# Working through an antibody interface with AcpXL

The starting design is an antibody Fv set against the acyl carrier protein AcpXL from Gammaproteobacteria. All structures and binding outcomes here come from a computer model, not from measurement.

Target: MNHQDVVAKLIELVTPFAEGRALVINETTGITSELGLDSLKVMDLVVAVEDEFDISVPINALAEVRTVGDFASLIQKSAG

Starting design: VH: EVKLLESGPGLVQPSQTLSLTCTVSGFSLTRFGVSWVRQPPGKGLEWIAAIWYDGDISYNSALKSRLSINRDTSKSQVFLKMNSLQTEDTAIYFCTRTGASGTLDYWGPGTMVTVSS VL: DIQMTQSPPSLSASLGDKVTITCQASQDVDDFLAWYQQKPGKAPRQLIRYIRYPSLGTPSRFSGSGSGRDFSFSISNVASEDIASYYCLQSFSGSTFGAGTKLEIK

HC and LC mark the antibody's heavy and light chains, each numbered sequentially. Residues without a chain label belong to the target.

The light chain lies along a target helix. LC Arg49 forms salt bridges with Glu50 and Asp51, while LC Tyr50 and LC Tyr53 cover Met43 and Val47. Nearby, LC Phe32 meets Ile59. The heavy chain faces a loop, with HC Phe32 against Ile55 and Ser56, and HC Ala100 against Ser56 and Pro58.

## Variant 1

Problem: What does LC Asp31Ile, in CDR-L1, do?

Solution: Predicted affinity is higher. The aspartate only grazes Met43, whereas isoleucine packs against Met43 and Ile59, a hydrophobic patch that probably suits it better than a charge. LC Leu56 also gains contact with Asp51. The replacement is kept.

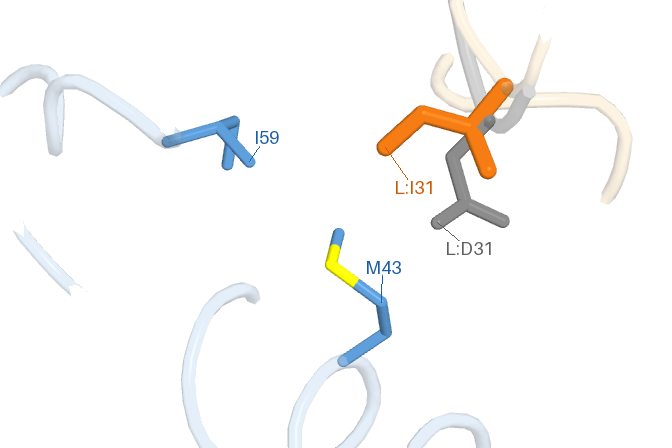
LC Asp31Ile beside Met43 and Ile59, with the old side chain gray, the new one orange and target residues blue. Each close-up shows one of several predicted models, with close polar atoms joined by dashes; the text goes by what most predictions agree on, which may be fewer bonds.

## Variant 2

Problem: How do HC Arg97Glu, HC Gly99Arg and HC Ala100Ser fare together in CDR-H3?

Solution: Computed binding goes down sharply, so none is kept. HC Glu97 loses the salt bridge to Asp54, although HC Arg99 forms its own and HC Ser100 adds a hydrogen bond to Ser56. Placing an acid near Asp54 may be the cost, but the effects are not separated.

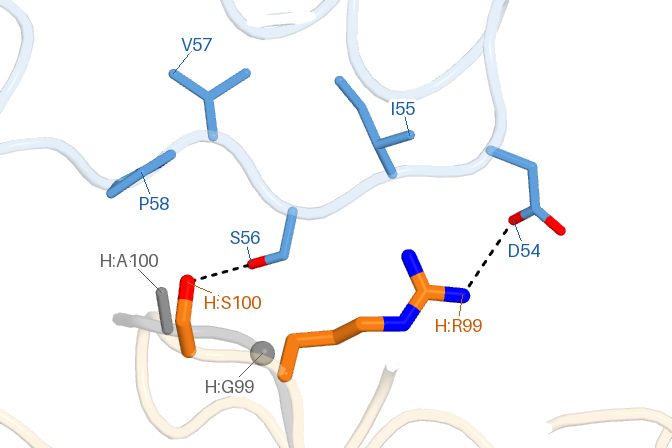
HC Ala100Ser and HC Gly99Arg along the target from Asp54 to Pro58.

## Variant 3

Problem: What follows from pairing HC Ala100Ser with HC Tyr53Arg in CDR-H2?

Solution: This variant is more likely to bind, by the model, and both replacements carry forward. HC Tyr53 hardly reaches Pro58, while arginine hydrogen-bonds to the backbone of Lys77 and Ser78. HC Ser100 retains alanine's contacts and adds hydrogen bonds to Ser56 and the Val57 backbone. Either change could help by satisfying exposed polar groups.

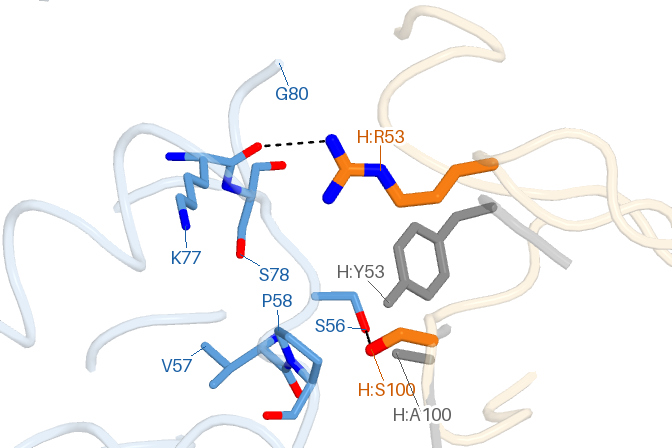
HC Ala100Ser and HC Tyr53Arg with Ser56, Val57, Pro58, Lys77 and Ser78.

## Variant 4

Problem: What happens with HC Trp52Tyr in CDR-H2, LC Phe32Arg in CDR-L1 and LC Tyr53Gly in CDR-L2?

Solution: Computed binding goes up, and all three are kept. HC position 52 has no stable contact either way. LC Arg32 trades packing on Ile59 for a hydrogen bond to Asn60. LC Gly53 gives up tyrosine's hold on Leu40, Met43 and Asp44, but LC Arg52 now reaches Leu40 and LC Arg49 bonds to the Val47 backbone. Removing the ring may let its neighbours settle, though no single replacement can be credited.

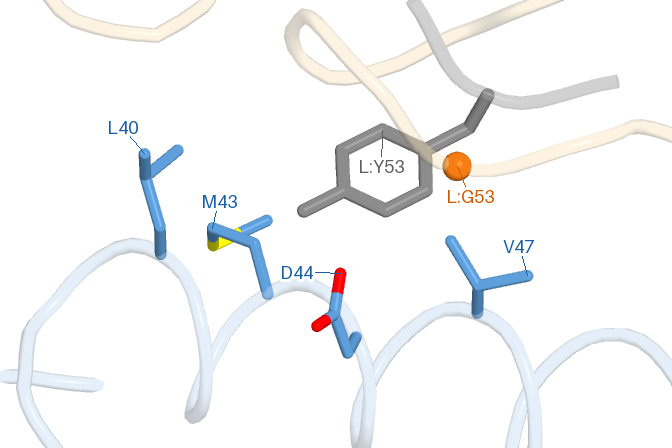
LC Tyr53Gly facing Leu40, Met43, Asp44 and Val47.

## Variant 5

Problem: How does the design respond to HC Ser101Ala in CDR-H3 and LC Tyr50Asn in CDR-L2?

Solution: Predicted affinity is far lower, and the model finds no reliable pose. In the best design so far, LC Tyr50 packs among Met43, Val47 and Ile59 and hydrogen-bonds to Glu50, while HC Ser101 bonds to the Ile59 backbone. Losing the ring, the serine hydroxyl or both may explain the fall. Neither replacement stays.

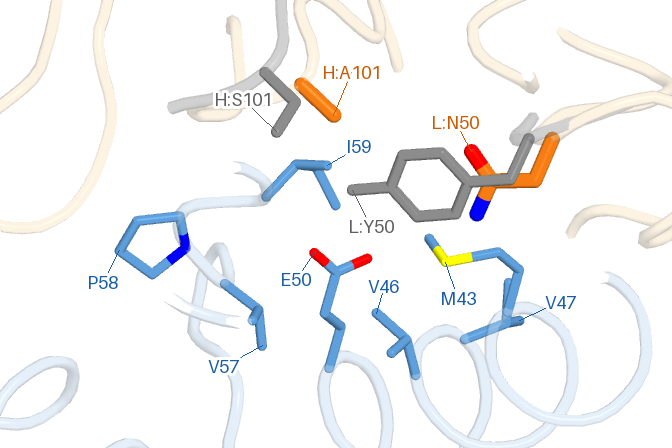
LC Tyr50Asn and HC Ser101Ala with Met43, Val47, Glu50 and Ile59.

## Variant 6

Problem: What about HC Arg31Glu in CDR-H1, combined with HC Arg97Lys and LC Tyr50Arg?

Solution: By the model, the variant is much less likely to bind, and it is dropped. Its placement is uncertain. The original residues engage the Ala79 backbone, Asp54 and the Met43 patch, respectively. Lysine preserves a positive charge, but arginine plausibly suits that hydrophobic patch poorly.

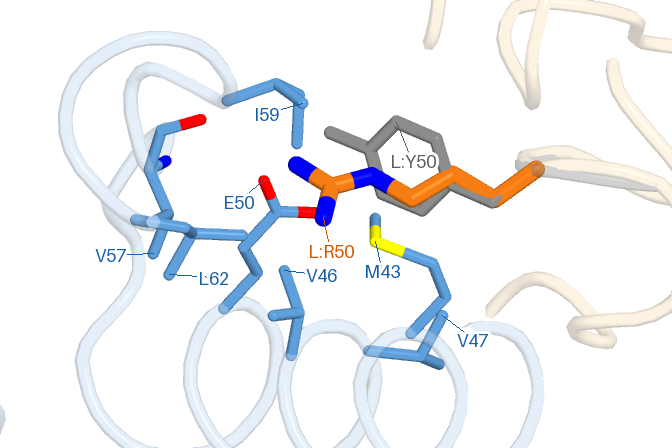
LC Tyr50Arg, overlaid on the earlier pose, near Met43, Val47, Glu50 and Ile59.

## Variant 7

Problem: What is the effect of HC Arg97Asn with LC Arg52Lys in CDR-L2?

Solution: Computed binding drops steeply, with no dependable pose, and the pair is discarded. Beforehand, HC Arg97 pairs with Asp54, and LC Arg52 pairs with Asp44 while resting on Leu40. Asparagine lacks the charge and lysine lacks the broad guanidinium group, so either could be responsible.

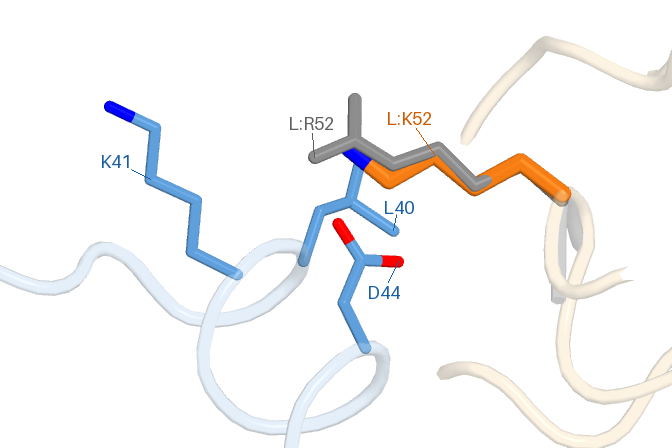
LC Arg52Lys, overlaid on the earlier pose, beside Leu40, Lys41 and Asp44.

## Variant 8

Problem: Where do HC Arg31Met, HC Gly99Leu and LC Arg32Tyr lead?

Solution: Predicted affinity is about the same, so the best design so far stands. HC Met31 packs on Ala79, HC Leu99 on Glu50 and Ser56, and LC Tyr32 on Ile59. This packing may offset the lost arginine hydrogen bonds to Ala79 and Asn60.

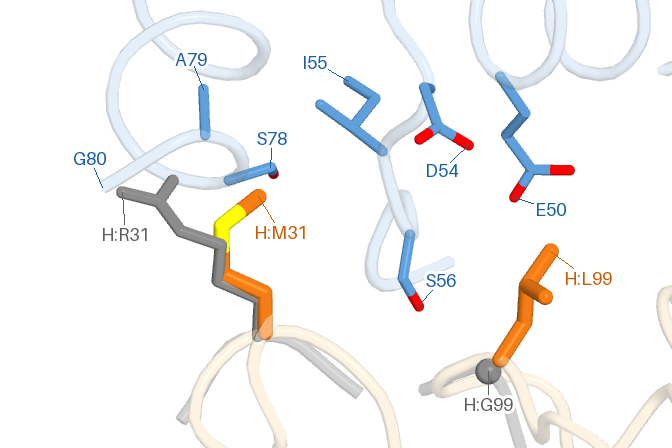
HC Arg31Met and HC Gly99Leu with Glu50, Ser56 and Ala79.

## Variant 9

Problem: What does HC Arg97Tyr do alone?

Solution: Predicted affinity is much lower, and arginine stays. Tyrosine makes no lasting target contact, so the Asp54 salt bridge disappears. HC Phe32 also leaves Asp54, and HC Arg53 stops packing on Ser78. Arginine may both supply charge and help position the neighbouring loops.

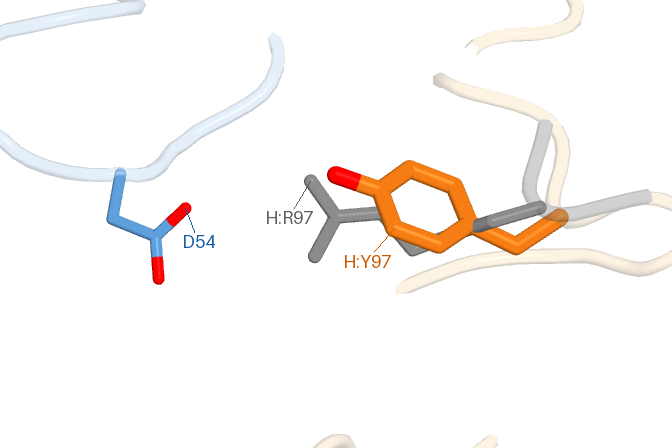
HC Arg97Tyr with Asp54.

## Variant 10

Problem: How do HC Arg31Asn and HC Arg53Gly compare with the best design so far?

Solution: Computed binding holds roughly level, and neither is adopted. The hydrogen bonds to the Ala79 and Ser78 backbones go, while HC Ser100 gains bonds to Ser56 and Val57. The contacts at the target's C-terminus appear dispensable, or at least easily compensated.

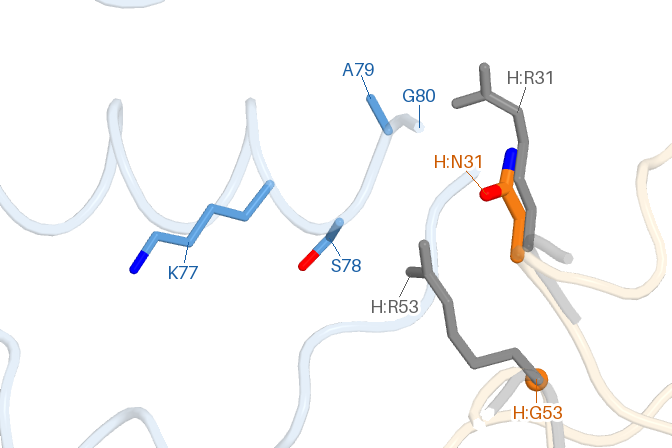
HC Arg31Asn and HC Arg53Gly beside Lys77 through Gly80.

## Variant 11

Problem: What results from HC Arg53Phe, HC Ser100Arg and the framework replacement LC Arg49Ala?

Solution: The model makes binding far less likely, and the set is rejected. LC Ala49 loses the salt bridges to Glu50 and Asp51. The antibody sits differently, with HC Arg100 pairing with Asp51 and Asp54, and HC Phe53 against Pro58, Leu74, Lys77 and Ser78. These new contacts apparently cannot replace the original arrangement.

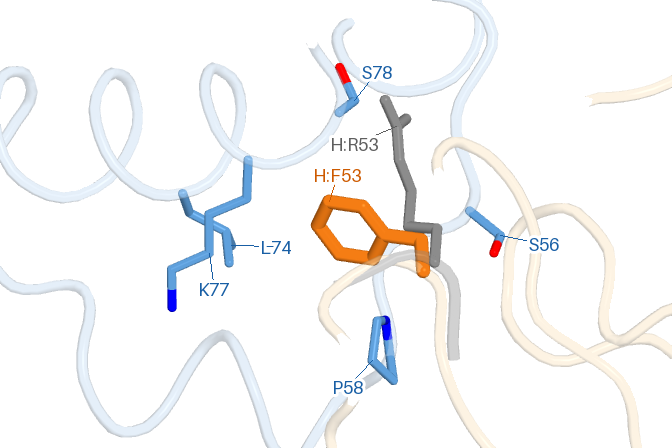
HC Arg53Phe near Pro58, Leu74, Lys77 and Ser78, with the old binder overlaid on the new pose.

## Variant 12

Problem: What does HC Gly99Arg do by itself?

Solution: Predicted affinity is essentially unchanged, and glycine stays. Where glycine only brushes Ser56, arginine packs there, forms a salt bridge with Glu50 and bonds to the Ile55 backbone. However, LC Ile31 loses Ile59 and LC Arg32 loses Asn60, perhaps cancelling the gain.

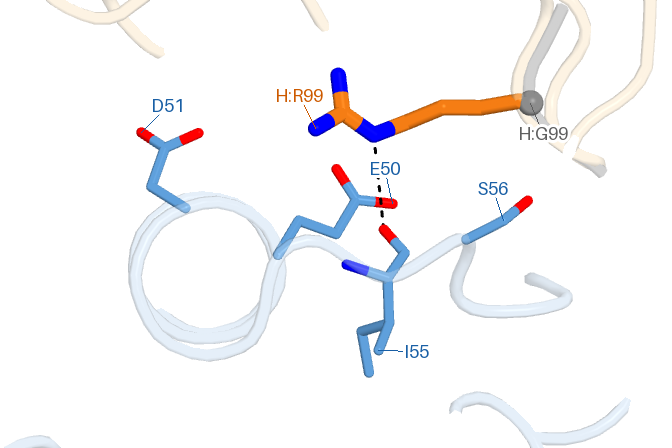
HC Gly99Arg among Glu50, Asp51, Ile55 and Ser56.

## Variant 13

Problem: How does LC Ile51Leu, in CDR-L2, fare?

Solution: Computed binding falls a long way, so isoleucine remains. LC Ile51 rests on Leu40, and the leucine variant cannot be placed reliably. The isomers branch differently, which may matter to the loop's shape, but the contacts do not explain so large an effect.

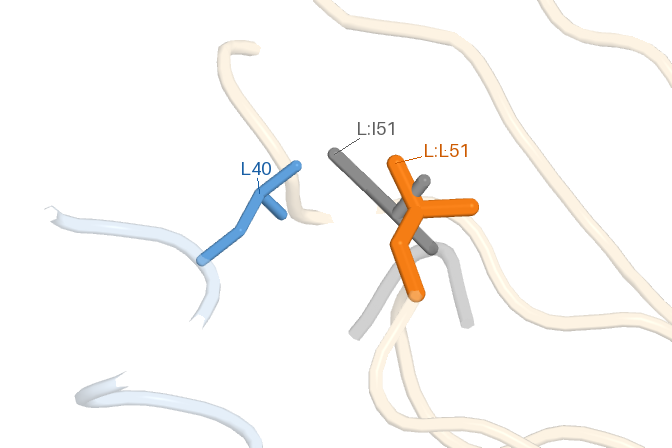
LC Ile51Leu, overlaid on the earlier pose, next to Leu40.

## Variant 14

Problem: What happens with LC Arg52Met?

Solution: Predicted affinity is far lower, and the replacement is dropped. Methionine touches Leu40 and Asp44 but cannot form the salt bridge. The pose shifts, and packing on Met43, Pro58 and Ser78 is lost elsewhere in the binder. A long side chain alone seems insufficient here.

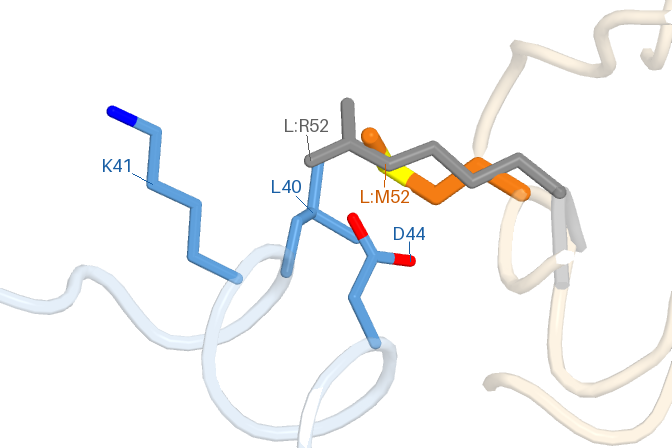
LC Arg52Met with Leu40, Lys41 and Asp44.

## Variant 15

Problem: What do HC Arg53Gly, LC Arg49Trp and LC Tyr50Lys do together?

Solution: Binding is much less likely, by the model, which settles on no trustworthy pose. None is kept. Since variant 10 tolerates HC Gly53, suspicion falls on the light chain, which loses both the charge facing Glu50 and Asp51 and the tyrosine covering Met43 and Val47.

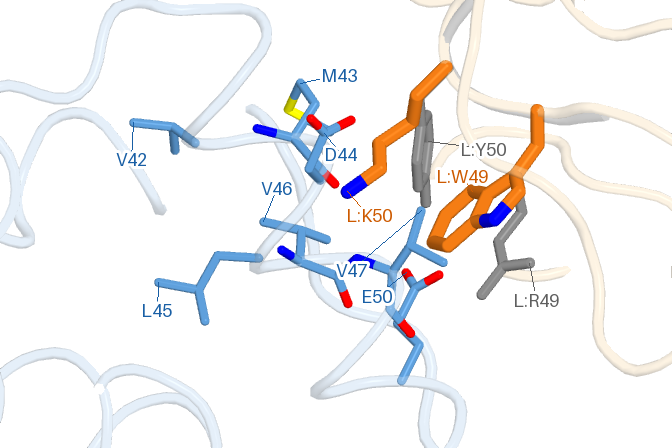
LC Tyr50Lys and LC Arg49Trp, overlaid on the earlier pose, near Met43, Val47 and Glu50.

## Variant 16

Problem: What comes of HC Phe32Tyr, in CDR-H1, with LC Ile51Val?

Solution: Computed binding stays about level, and the pair is not adopted. Valine, beta-branched like isoleucine, keeps the Leu40 contact. HC Tyr32 still packs on Ile55 and Ser56 and adds a hydrogen bond to the Asp54 backbone. HC Arg97 loses its salt bridge, which suggests that the bridge alone does not explain variant 9.

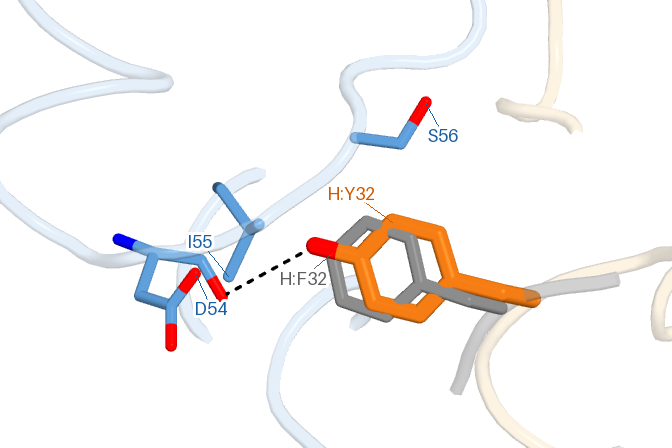
HC Phe32Tyr beside Asp54, Ile55 and Ser56.

## Variant 17

Problem: How do LC Ile31Ser and LC Ile51Trp affect the design?

Solution: Predicted affinity is much lower, no convincing pose emerges, and both are discarded. Serine probably gives up the hydrophobic packing on Met43 and Ile59, while tryptophan may be too bulky beside Leu40.

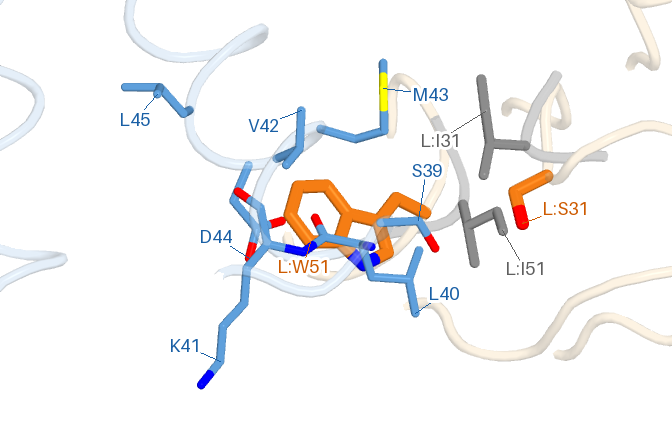
LC Ile31Ser and LC Ile51Trp, overlaid on the earlier pose, near Leu40, Met43 and Asp44.

## The resulting design

The best design overall is variant 4, with predicted affinity far above the start and a confidently modelled interface. It carries HC Trp52Tyr, HC Tyr53Arg, HC Ala100Ser, LC Asp31Ile, LC Phe32Arg and LC Tyr53Gly.

Final design: VH: EVKLLESGPGLVQPSQTLSLTCTVSGFSLTRFGVSWVRQPPGKGLEWIAAIYRDGDISYNSALKSRLSINRDTSKSQVFLKMNSLQTEDTAIYFCTRTGSSGTLDYWGPGTMVTVSS VL: DIQMTQSPPSLSASLGDKVTITCQASQDVDIRLAWYQQKPGKAPRQLIRYIRGPSLGTPSRFSGSGSGRDFSFSISNVASEDIASYYCLQSFSGSTFGAGTKLEIK

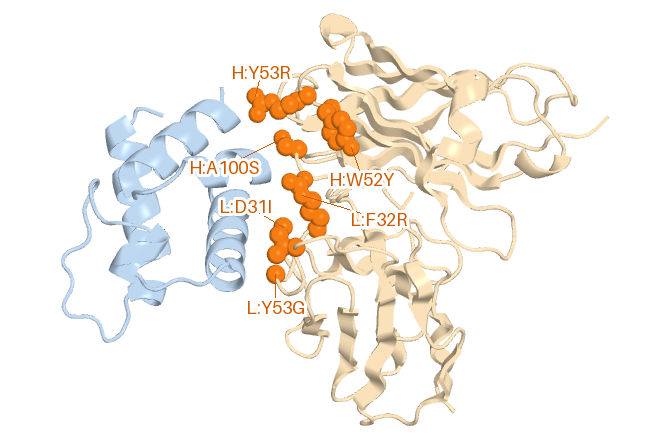
The whole final complex, with the target pale blue, the binder pale orange and side chains that differ from the start as orange spheres.

## What this target wants

The predictions favor hydrophobic packing bordered by arginines. LC Tyr50 and LC Ile31 cover the patch formed by Met43, Val47 and Ile59, and a beta-branched isoleucine or valine at LC position 51 meets Leu40. Around them, LC Arg49 faces Glu50 and Asp51, LC Arg52 faces Asp44, and HC Arg97 faces Asp54. The evidence for LC Arg49 and LC Tyr50 comes only from combined replacements.

Along the stretch from Asp54 to Ile59, the favored design places an aromatic ring at HC position 32 and small hydrogen-bonding serines at HC positions 100 and 101. HC positions 31, 53 and 99 and LC position 32 accept quite different side chains, and extra contacts there need not raise computed binding.

The predictions argue against replacing the acid-facing arginines, removing the ring of LC Tyr50, putting a small polar residue at LC position 31, or using leucine or tryptophan at LC position 51.